Mutations in a minibinder against a YceI-like protein

The target is a lipid/polyisoprenoid-binding YceI-like domain-containing protein from Cytophagia.

Target sequence: MVIIYFIFSLFAIKQETRYVIENSTIEFYSYALLEDIQAVNTESVGAIDVESGEFIIKIPVSAFEFPNKLMQKHFNDSYLETDKYPECIFKGTIDEDIASGEITLHGVTKEIQIPAVITEEGDKIKINTEFKIALKDHKIKIPRLLFQNIAEEIEVKVSSIFIKFQ

Starting binder sequence: MSSSSESARRYAELADEYKSVVLEKKRVKSAGLSEEERREAEERLDERQMEVLQEALEIEEAADRQ

This is the structural model for those sequences.
């Protein structure tokens, strides 16, 4: 009876382990000879299960804010094609400070492994990471005039705060 | 052949214009213009910059389809 009660208690009253994005900042940078390109996105949504490490993050691509609004429209219309591919989706598992999974961007899915430093601060979880994405791997075509070299790799910096899902 | 050579010449013209537009945008930022004058100049230069980038993209995509 006691053993069965413990097993039932483990499954029946399992603590909710899901955390959701309270706020997140995703910055991307492309350094170029004549003019650097950078944008910021604060509209991502996502969840992580801290027990399993499973996560999913959905990023509305048109929500990337560029300092130059004409460049922003140009990126959305001509390069990212946000009407056709409105979301970037990253899903996978975090284990020992490595996020491993699949990123879908511009309709192309690629496997990726990136560092993901998880720190606990009170009842919140902070996740910070930096990584690179090759635009060519996602069939995103940008004219060479905009990038002078192999700057077709975009540097991405993510700072996210998760709160317990209630 | 002549079409390919013409595309390469056009692309070189776009590259020169792109550089000129970017440099002029930087010059306008420090020119001591009124806020309205600066905004109007930047808007015209930004519009031209997007046009140059779009034409360059179209030339590159046409070359990739060869």
């Amino acid at each position: 009876m006691v053993i069965i009660y413990f097993i039932f208690s483990l499954f029946a009253i399992k603590q909710e382990t899901r955390y959701v994005i309270e706020n997140s900042t995703i910055e991307f940078y492309s350094y170029a000879l004549l003019e650097d390109i950078q944008a910021v996105n604060t509209e991502s949504v996502g969840a992580i299960d801290v027990e399993s490490g499973e996560f999913i993050i959905k990023i509305p691509v048109s929500a990337f804010e560029f300092p130059n609004k004409l460049m922003q429209k140009h990126f959305n219309d001509s390069y990212l094609e946000t009407d056709k591919y409105p979301e970037c989706i990253f899903k996978g598992t975090i284990d020992e400070d490595i996020a491993s999974g699949e990123i879908t961007l511009h309709g192309v899915t690629k496997e990726i492994q990136i560092p993901a430093v998880i720190t606990e601060e009170g009842d919140k979880i902070k996740i910070n990471t930096e990584f690179k994405i090759a635009l060519k791997d996602h069939k995103i075509k940008i004219p060479r005039l905009l990038f002078q070299n192999i700057a077709e790799e975009i540097e991405v910096k993510v700072s996210s705060i998760f709160i317990k899902f209630q | 052949m002549s079409s390919s050579s013409e595309s390469a010449r056009r692309y070189a013209e776009l590259a020169d214009e792109y550089k000129s537009v970017v440099l002029e945008k930087k010059r306008v930022k420090s020119a001591g213009l009124s806020e309205e004058e600066r905004r109007e100049a930047e808007e015209r230069l930004d519009e031209r910059q997007m046009e140059v980038l779009q034409e360059a993209l179209e030339i590159e995509e046409a070359a990739d389809r060869q």

All structures and effects on binding described here are computed predictions, not measurements.

The starting binder, which serves as the initial baseline, is altered by Gln49Glu, and its predicted grip on the target loosens. Gln49, on helix 2, forms a hydrogen bond with target Glu35. Glutamate has nearly the same shape but places a negative charge beside that acidic residue, so repulsion is the likely cause. Binder Leu53 also loses contact with target Met71 and His74, and binder Gln54 with His74, although a salt bridge forms between binder Asp64 and target Arg144.

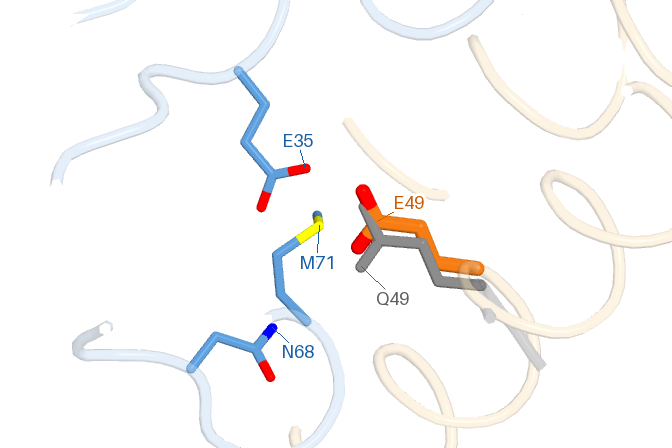
Gln49Glu, with the old side chain in gray, the new one in orange and target Glu35, Asn68 and Met71 in blue. Each close-up shows one of several predicted models, with close polar atoms joined by dashes; a bond that most other predictions lack is treated as absent in the text.

Against the baseline, the Met50Lys variant loses heavily on predicted affinity. Met50, on helix 2, lies against target Leu70, Met71 and His74, whereas lysine retains only His74. Binder Leu53 also separates from Met71 and His74. A charged tip probably suits this largely nonpolar patch poorly, and new contacts around target Arg144 and Leu145 do not compensate.

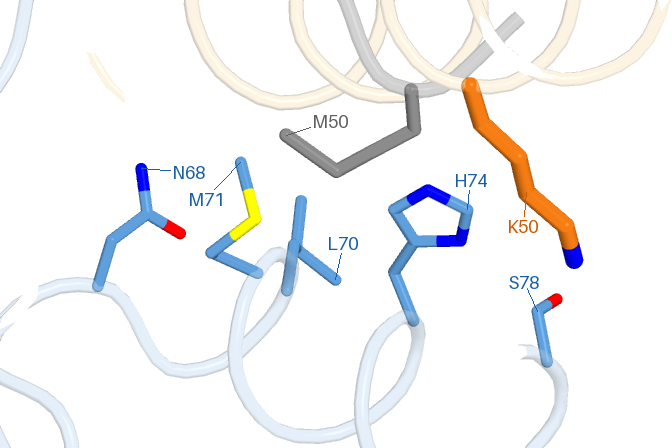
Met50Lys with target Asn68, Leu70, Met71, His74 and Ser78.

If Ala56Met is tested, it is expected to come out behind the baseline. Ala56, on helix 2, rests against target Leu145. Methionine reaches target Pro143 as well, but binder Tyr11 loses its contact with Leu145. The longer side chain may crowd a place where a methyl group already fits.

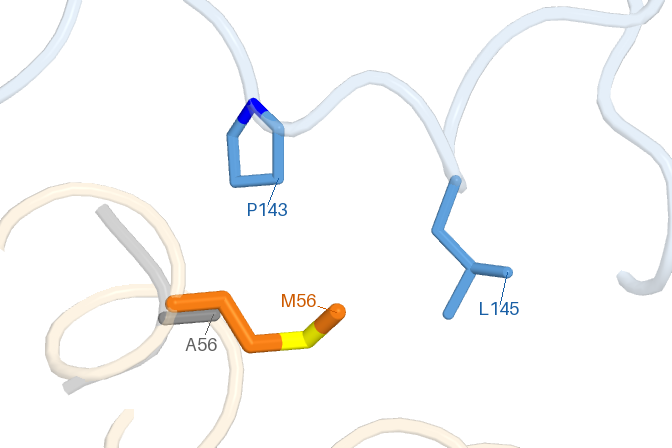
Ala56Met beside target Pro143 and Leu145.

After Val52Ile, the computed affinity for the target is higher. Both residues only graze target Leu145 from helix 2, and the contact gained lies elsewhere, in a hydrogen bond from binder Tyr11 to the Leu145 backbone. The extra carbon may adjust how the binder's helices sit together, but the contacts at position 52 do not explain the gain. Val52Ile is carried forward in the new baseline.

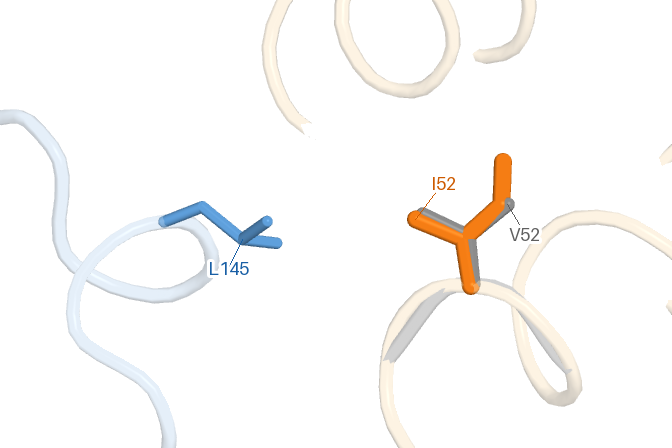
Val52Ile near target Leu145.

If Ala56Pro+Asp64Glu is made, the binder is predicted to bind much worse. Pro56 touches target Pro143 in addition to Leu145, and Glu64 forms a salt bridge with target Arg144, where aspartate only brushes target Lys141. Binder Glu61 pairs with Lys141, while binder Gln54 loses its hydrogen bond to target Ser78. Proline lacks a backbone amide hydrogen and plausibly distorts helix 2, although neither mutation is tested alone.

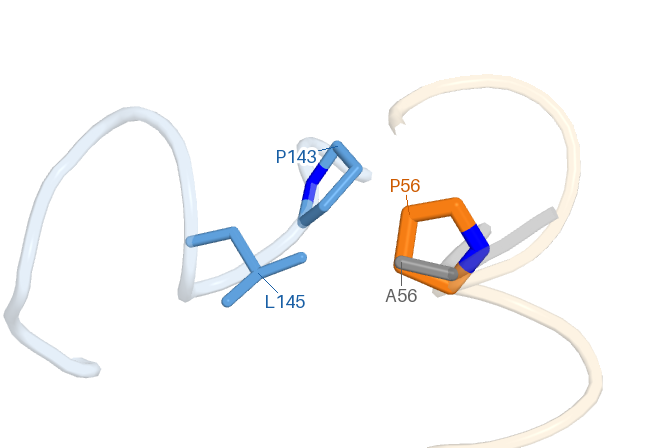
Ala56Pro with target Pro143 and Leu145.

The binder is altered by Tyr11Phe, and its modelled grip stays about as it was. Tyr11, on helix 1, leans on target Leu145 and hydrogen-bonds to its backbone. Phenylalanine lacks the hydroxyl for that bond, but its ring meets both Leu145 and target Arg144. The hydrogen bond thus appears dispensable, making it a doubtful explanation for the benefit of Val52Ile. Tyrosine is retained.

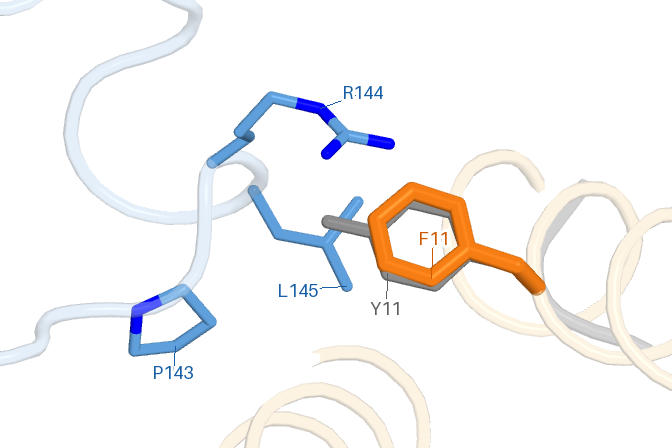
Tyr11Phe with target Pro143, Arg144 and Leu145.

Against the baseline, the Ala8Ser+Gln54Glu variant loses on predicted affinity. Position 8, on helix 1, has no lasting target contact with either residue. On helix 2, Glu54 stays against target His74 but lacks the hydrogen bond that glutamine makes to target Ser78. Binder Leu53 also leaves His74, and binder Tyr11 loses its backbone bond. Position 54 is the likelier cause, though Ala8Ser may contribute.

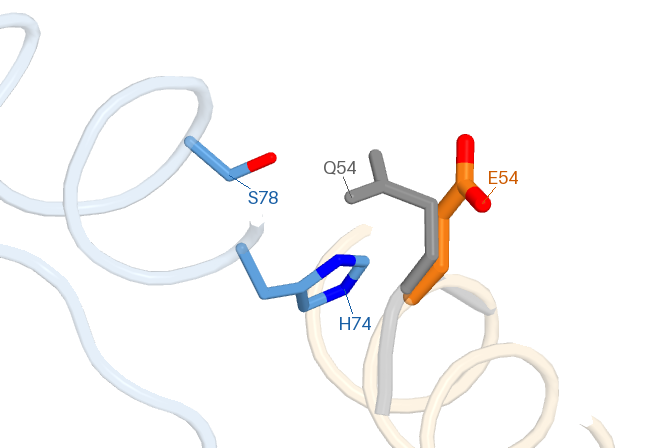
Gln54Glu beside target His74 and Ser78.

If Lys26Ile+Gln54Leu is tested, it should fall behind the baseline in predicted binding. Lys26, on helix 1, donates a hydrogen bond to the backbone of target Leu34, a residue that isoleucine only skims. Leu54 preserves the contact with target His74 but cannot bond to Ser78. Binder Glu61 gains contact with target Lys141, and the bond from binder Tyr11 is again absent. Each mutation removes a polar interaction, so either or both may be responsible.

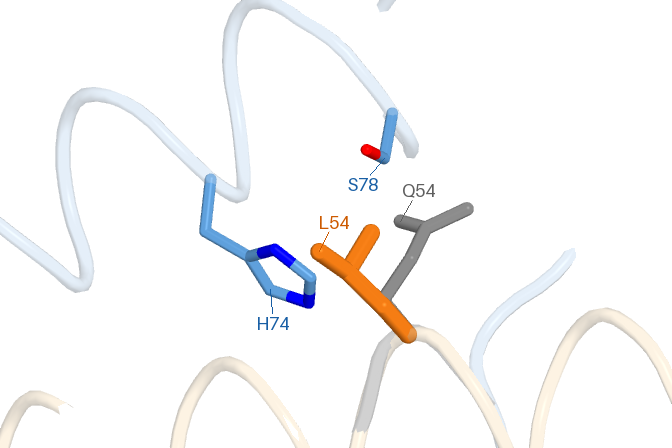
Gln54Leu with target His74 and Ser78.

After Met50Phe, the predicted affinity is lower. Like lysine, phenylalanine keeps target His74 but gives up Leu70 and Met71, and binder Leu53 comes away from Met71 and His74. Salt bridges from binder Glu61 and Asp64 to target Lys141 and Arg144, respectively, do not make up the difference. Nonpolar character alone seems insufficient here, perhaps because a rigid ring cannot follow the surface as flexible methionine does.

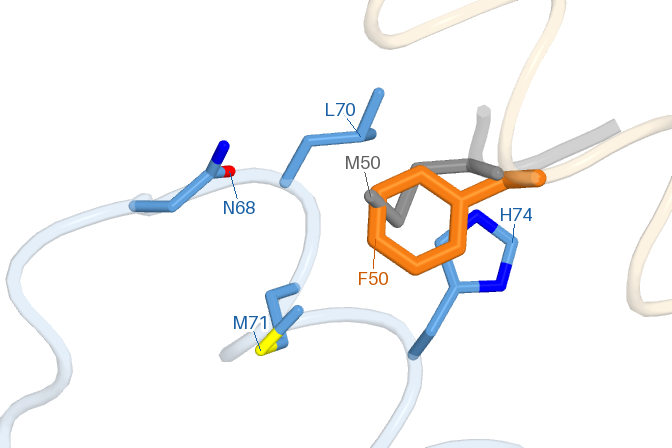
Met50Phe with target Asn68, Leu70, Met71 and His74.

If Glu60Leu is made, the binder is expected to bind far worse. Glu60, on helix 2, lies along target Pro143 and Arg144 and accepts a hydrogen bond from the Arg144 backbone. The variant cannot be placed reliably on the target, so its contacts are unknown. A leucine side chain cannot accept that bond, which suggests that an important polar anchor is removed.

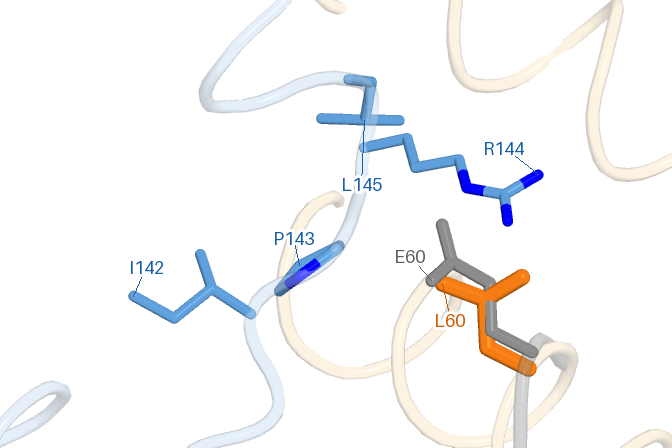
Glu60Leu superimposed on the baseline pose, with target Ile142, Pro143, Arg144 and Leu145.

The binder is altered by Tyr11Thr, leaving its predicted grip essentially unchanged. The shorter threonine gives up both the packing and the hydrogen bond with target Leu145 and finds no steady replacement. Binder Glu60 also stops resting against target Arg144. Even the aromatic ring at position 11 therefore seems to contribute little, and the baseline stays as it is.

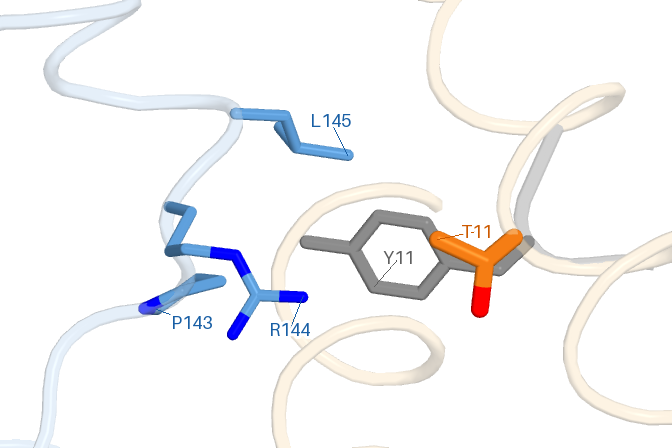
Tyr11Thr with target Pro143, Arg144 and Leu145.

Against the baseline, the Glu60Gln variant roughly ties on computed affinity. Glutamine no longer lies along target Arg144, but it keeps the Pro143 contact and the bond to the Arg144 backbone, and adds a bond to the backbone of target Ile142. Binder Ala15 also meets target Leu145. Set beside the leucine result, this suggests that position 60 needs hydrogen bonding more than negative charge. Glutamate is retained.

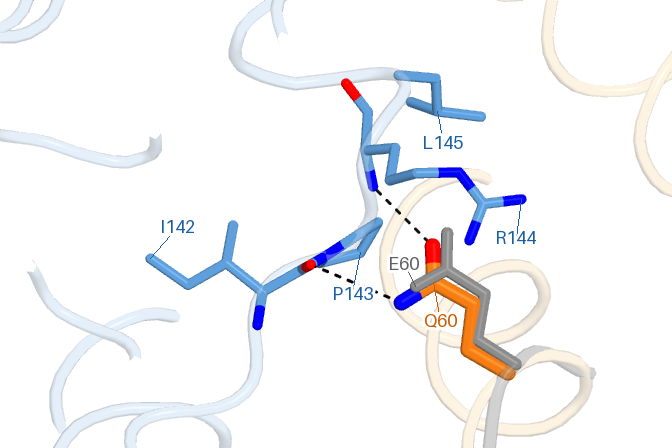
Glu60Gln with target Ile142, Pro143, Arg144 and Leu145.

If Leu14Ile+Glu60Ile is tested, it is predicted to come out far behind the baseline. Leu14, on helix 1, makes only marginal contact with target Leu145, whereas Glu60 holds the backbone of target Arg144. No trustworthy model of the new complex emerges. The resemblance to Glu60Leu points to the loss of hydrogen bonding at position 60, although this variant does not separate the mutations.

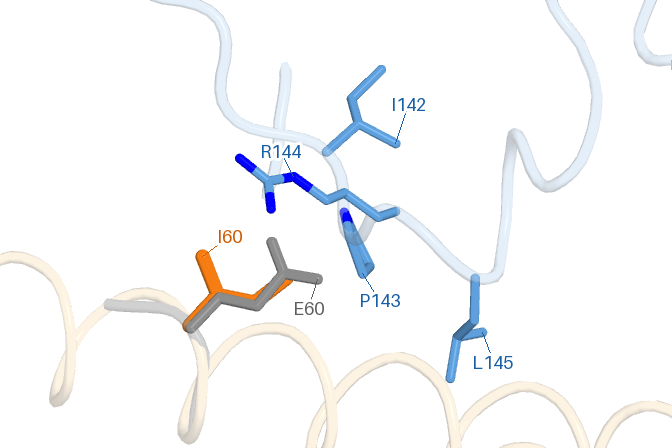
Glu60Ile superimposed on the baseline pose, with target Ile142, Pro143, Arg144 and Leu145.

After Glu61Asp, the predicted affinity is about the same. Glu61, late in helix 2, scarcely reaches target Lys141, while aspartate forms a salt bridge with it. Ion pairs at the edge of an interface often yield little because both partners are already well solvated by water, and that may apply here. The mutation is not carried forward.

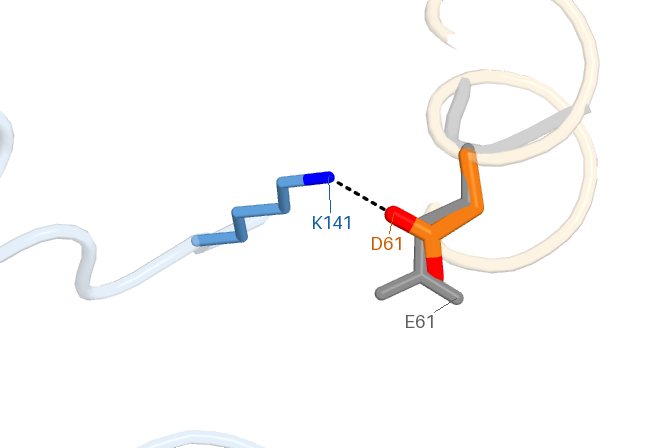
Glu61Asp beside target Lys141.

If Gln54Met is made, the binder is expected to bind worse. Methionine maintains the contact with target His74 but not the hydrogen bond to Ser78, and binder Tyr11 loses its bond to target Leu145. The Glu54 and Leu54 variants share this pattern, but here the mutation stands alone. Since the Tyr11 bond appears dispensable, the Ser78 bond is the more probable reason that glutamine is preferred.

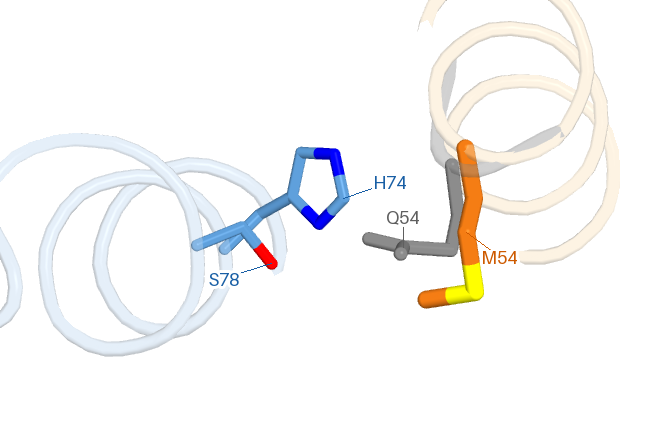
Gln54Met with target His74 and Ser78.

The binder is altered by Lys26Arg, and its predicted hold on the target remains much the same. Arginine reproduces the hydrogen bond from lysine to the backbone of target Leu34. Either long, positively charged donor appears adequate, and the baseline keeps lysine.

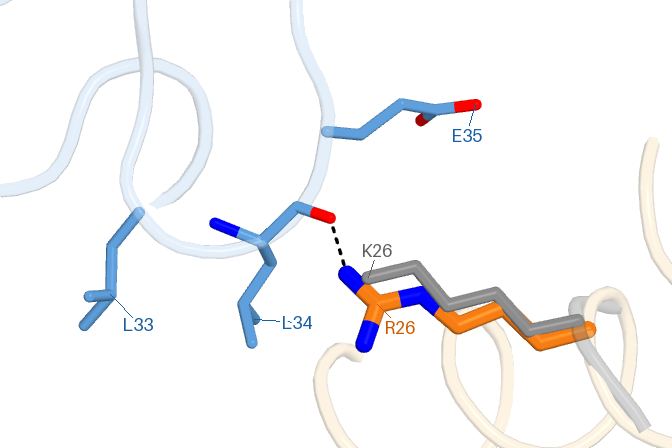
Lys26Arg with target Leu33, Leu34 and Glu35.

Against the baseline, the Gln49His+Met50Ile variant loses on modelled affinity. His49 preserves the hydrogen bond to target Glu35 and adds contact with Met71, while Ile50 still meets target Leu70, Met71 and His74. Around Glu35, binder Tyr18 gains a hydrogen bond and Val22 a contact, but binder Lys25 loses its salt bridge. The bonds from binder Gln54 to target Ser78 and from binder Tyr11 to target Leu145 also disappear. These indirect losses may explain the result, which cannot be assigned to either mutation.

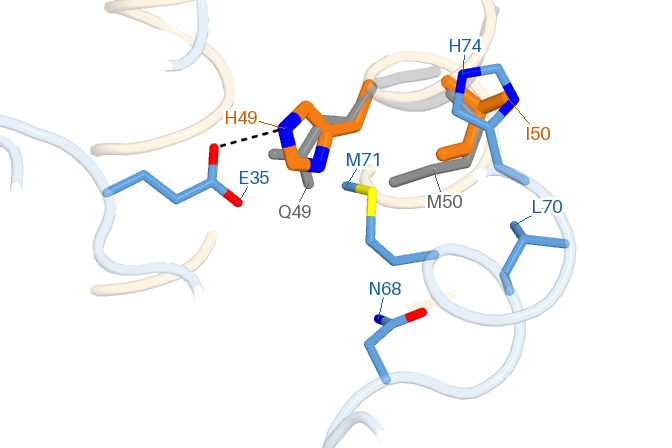
Gln49His+Met50Ile with target Glu35, Asn68, Leu70, Met71 and His74.

If Leu14Ile+Glu61Ile is tested, it is expected to come out ahead of the baseline. Like the residues they replace, Ile14 only grazes target Leu145 and Ile61 only grazes target Lys141. The difference appears at binder Glu60, which now lies against Lys141 and forms a salt bridge with it. Removing the neighboring negative charge may let the lysine settle on Glu60, but neither mutation is isolated, and Ile14 could also contribute. Both are carried forward.

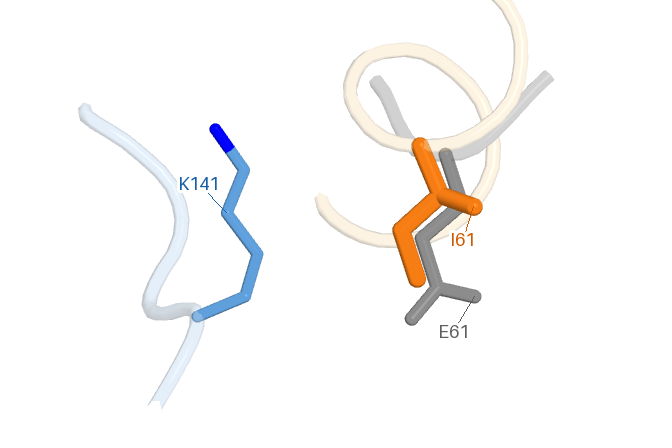
Glu61Ile near target Lys141.

The best design overall is Leu14Ile+Val52Ile+Glu61Ile. It is predicted to bind better than the starting binder, and its interface is modelled with confidence.

Final binder sequence: MSSSSESARRYAEIADEYKSVVLEKKRVKSAGLSEEERREAEERLDERQMEILQEALEIEIAADRQ

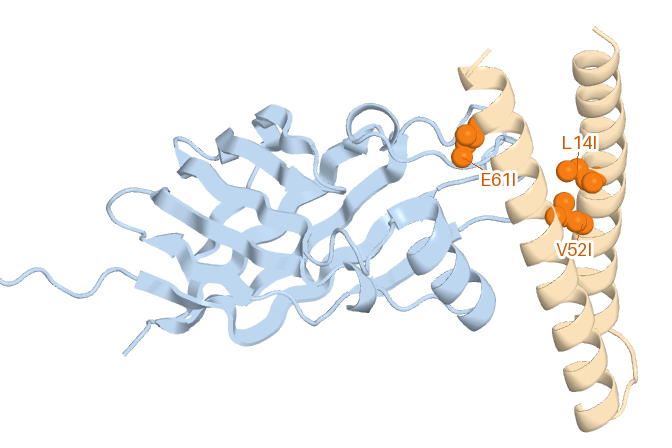
The final complex, with the target in pale blue, the binder in pale orange and the side chains introduced by Leu14Ile+Val52Ile+Glu61Ile as orange spheres.

The predictions favor a binder whose helix 2 presents a closely fitted nonpolar face. Flexible Met50 covers target Leu70, Met71 and His74, Leu53 meets target Met71, His74 and Leu146, small Ala56 sits against target Pro143 and Leu145, and Leu57 reaches target Tyr79, Lys141 and Pro143. On helix 1, Tyr18, Lys19 and Val22 surround target Leu34. Of these binder positions, only 50 and 56 are probed by mutation.

Around that face, the predictions favor glutamine at binder position 49 for target Glu35, glutamine at 54 for target Ser78, lysine or arginine at 26 for the backbone of target Leu34 and, especially, glutamate or glutamine at 60 for the backbone of target Arg144. Binder Lys25 and Asp46 engage target Glu35 and Asn68, respectively, and binder Glu60 and Asp64 pair with target Lys141. Binder position 11 is tolerant, and the predicted gains come from isoleucines at the margin of the interface, at 52 and jointly at 14 and 61. The binder changes to avoid are a negative charge at 49, lysine or a rigid ring at 50, loss of the amide at 54, a long side chain or probably proline at 56, and a nonpolar residue at 60.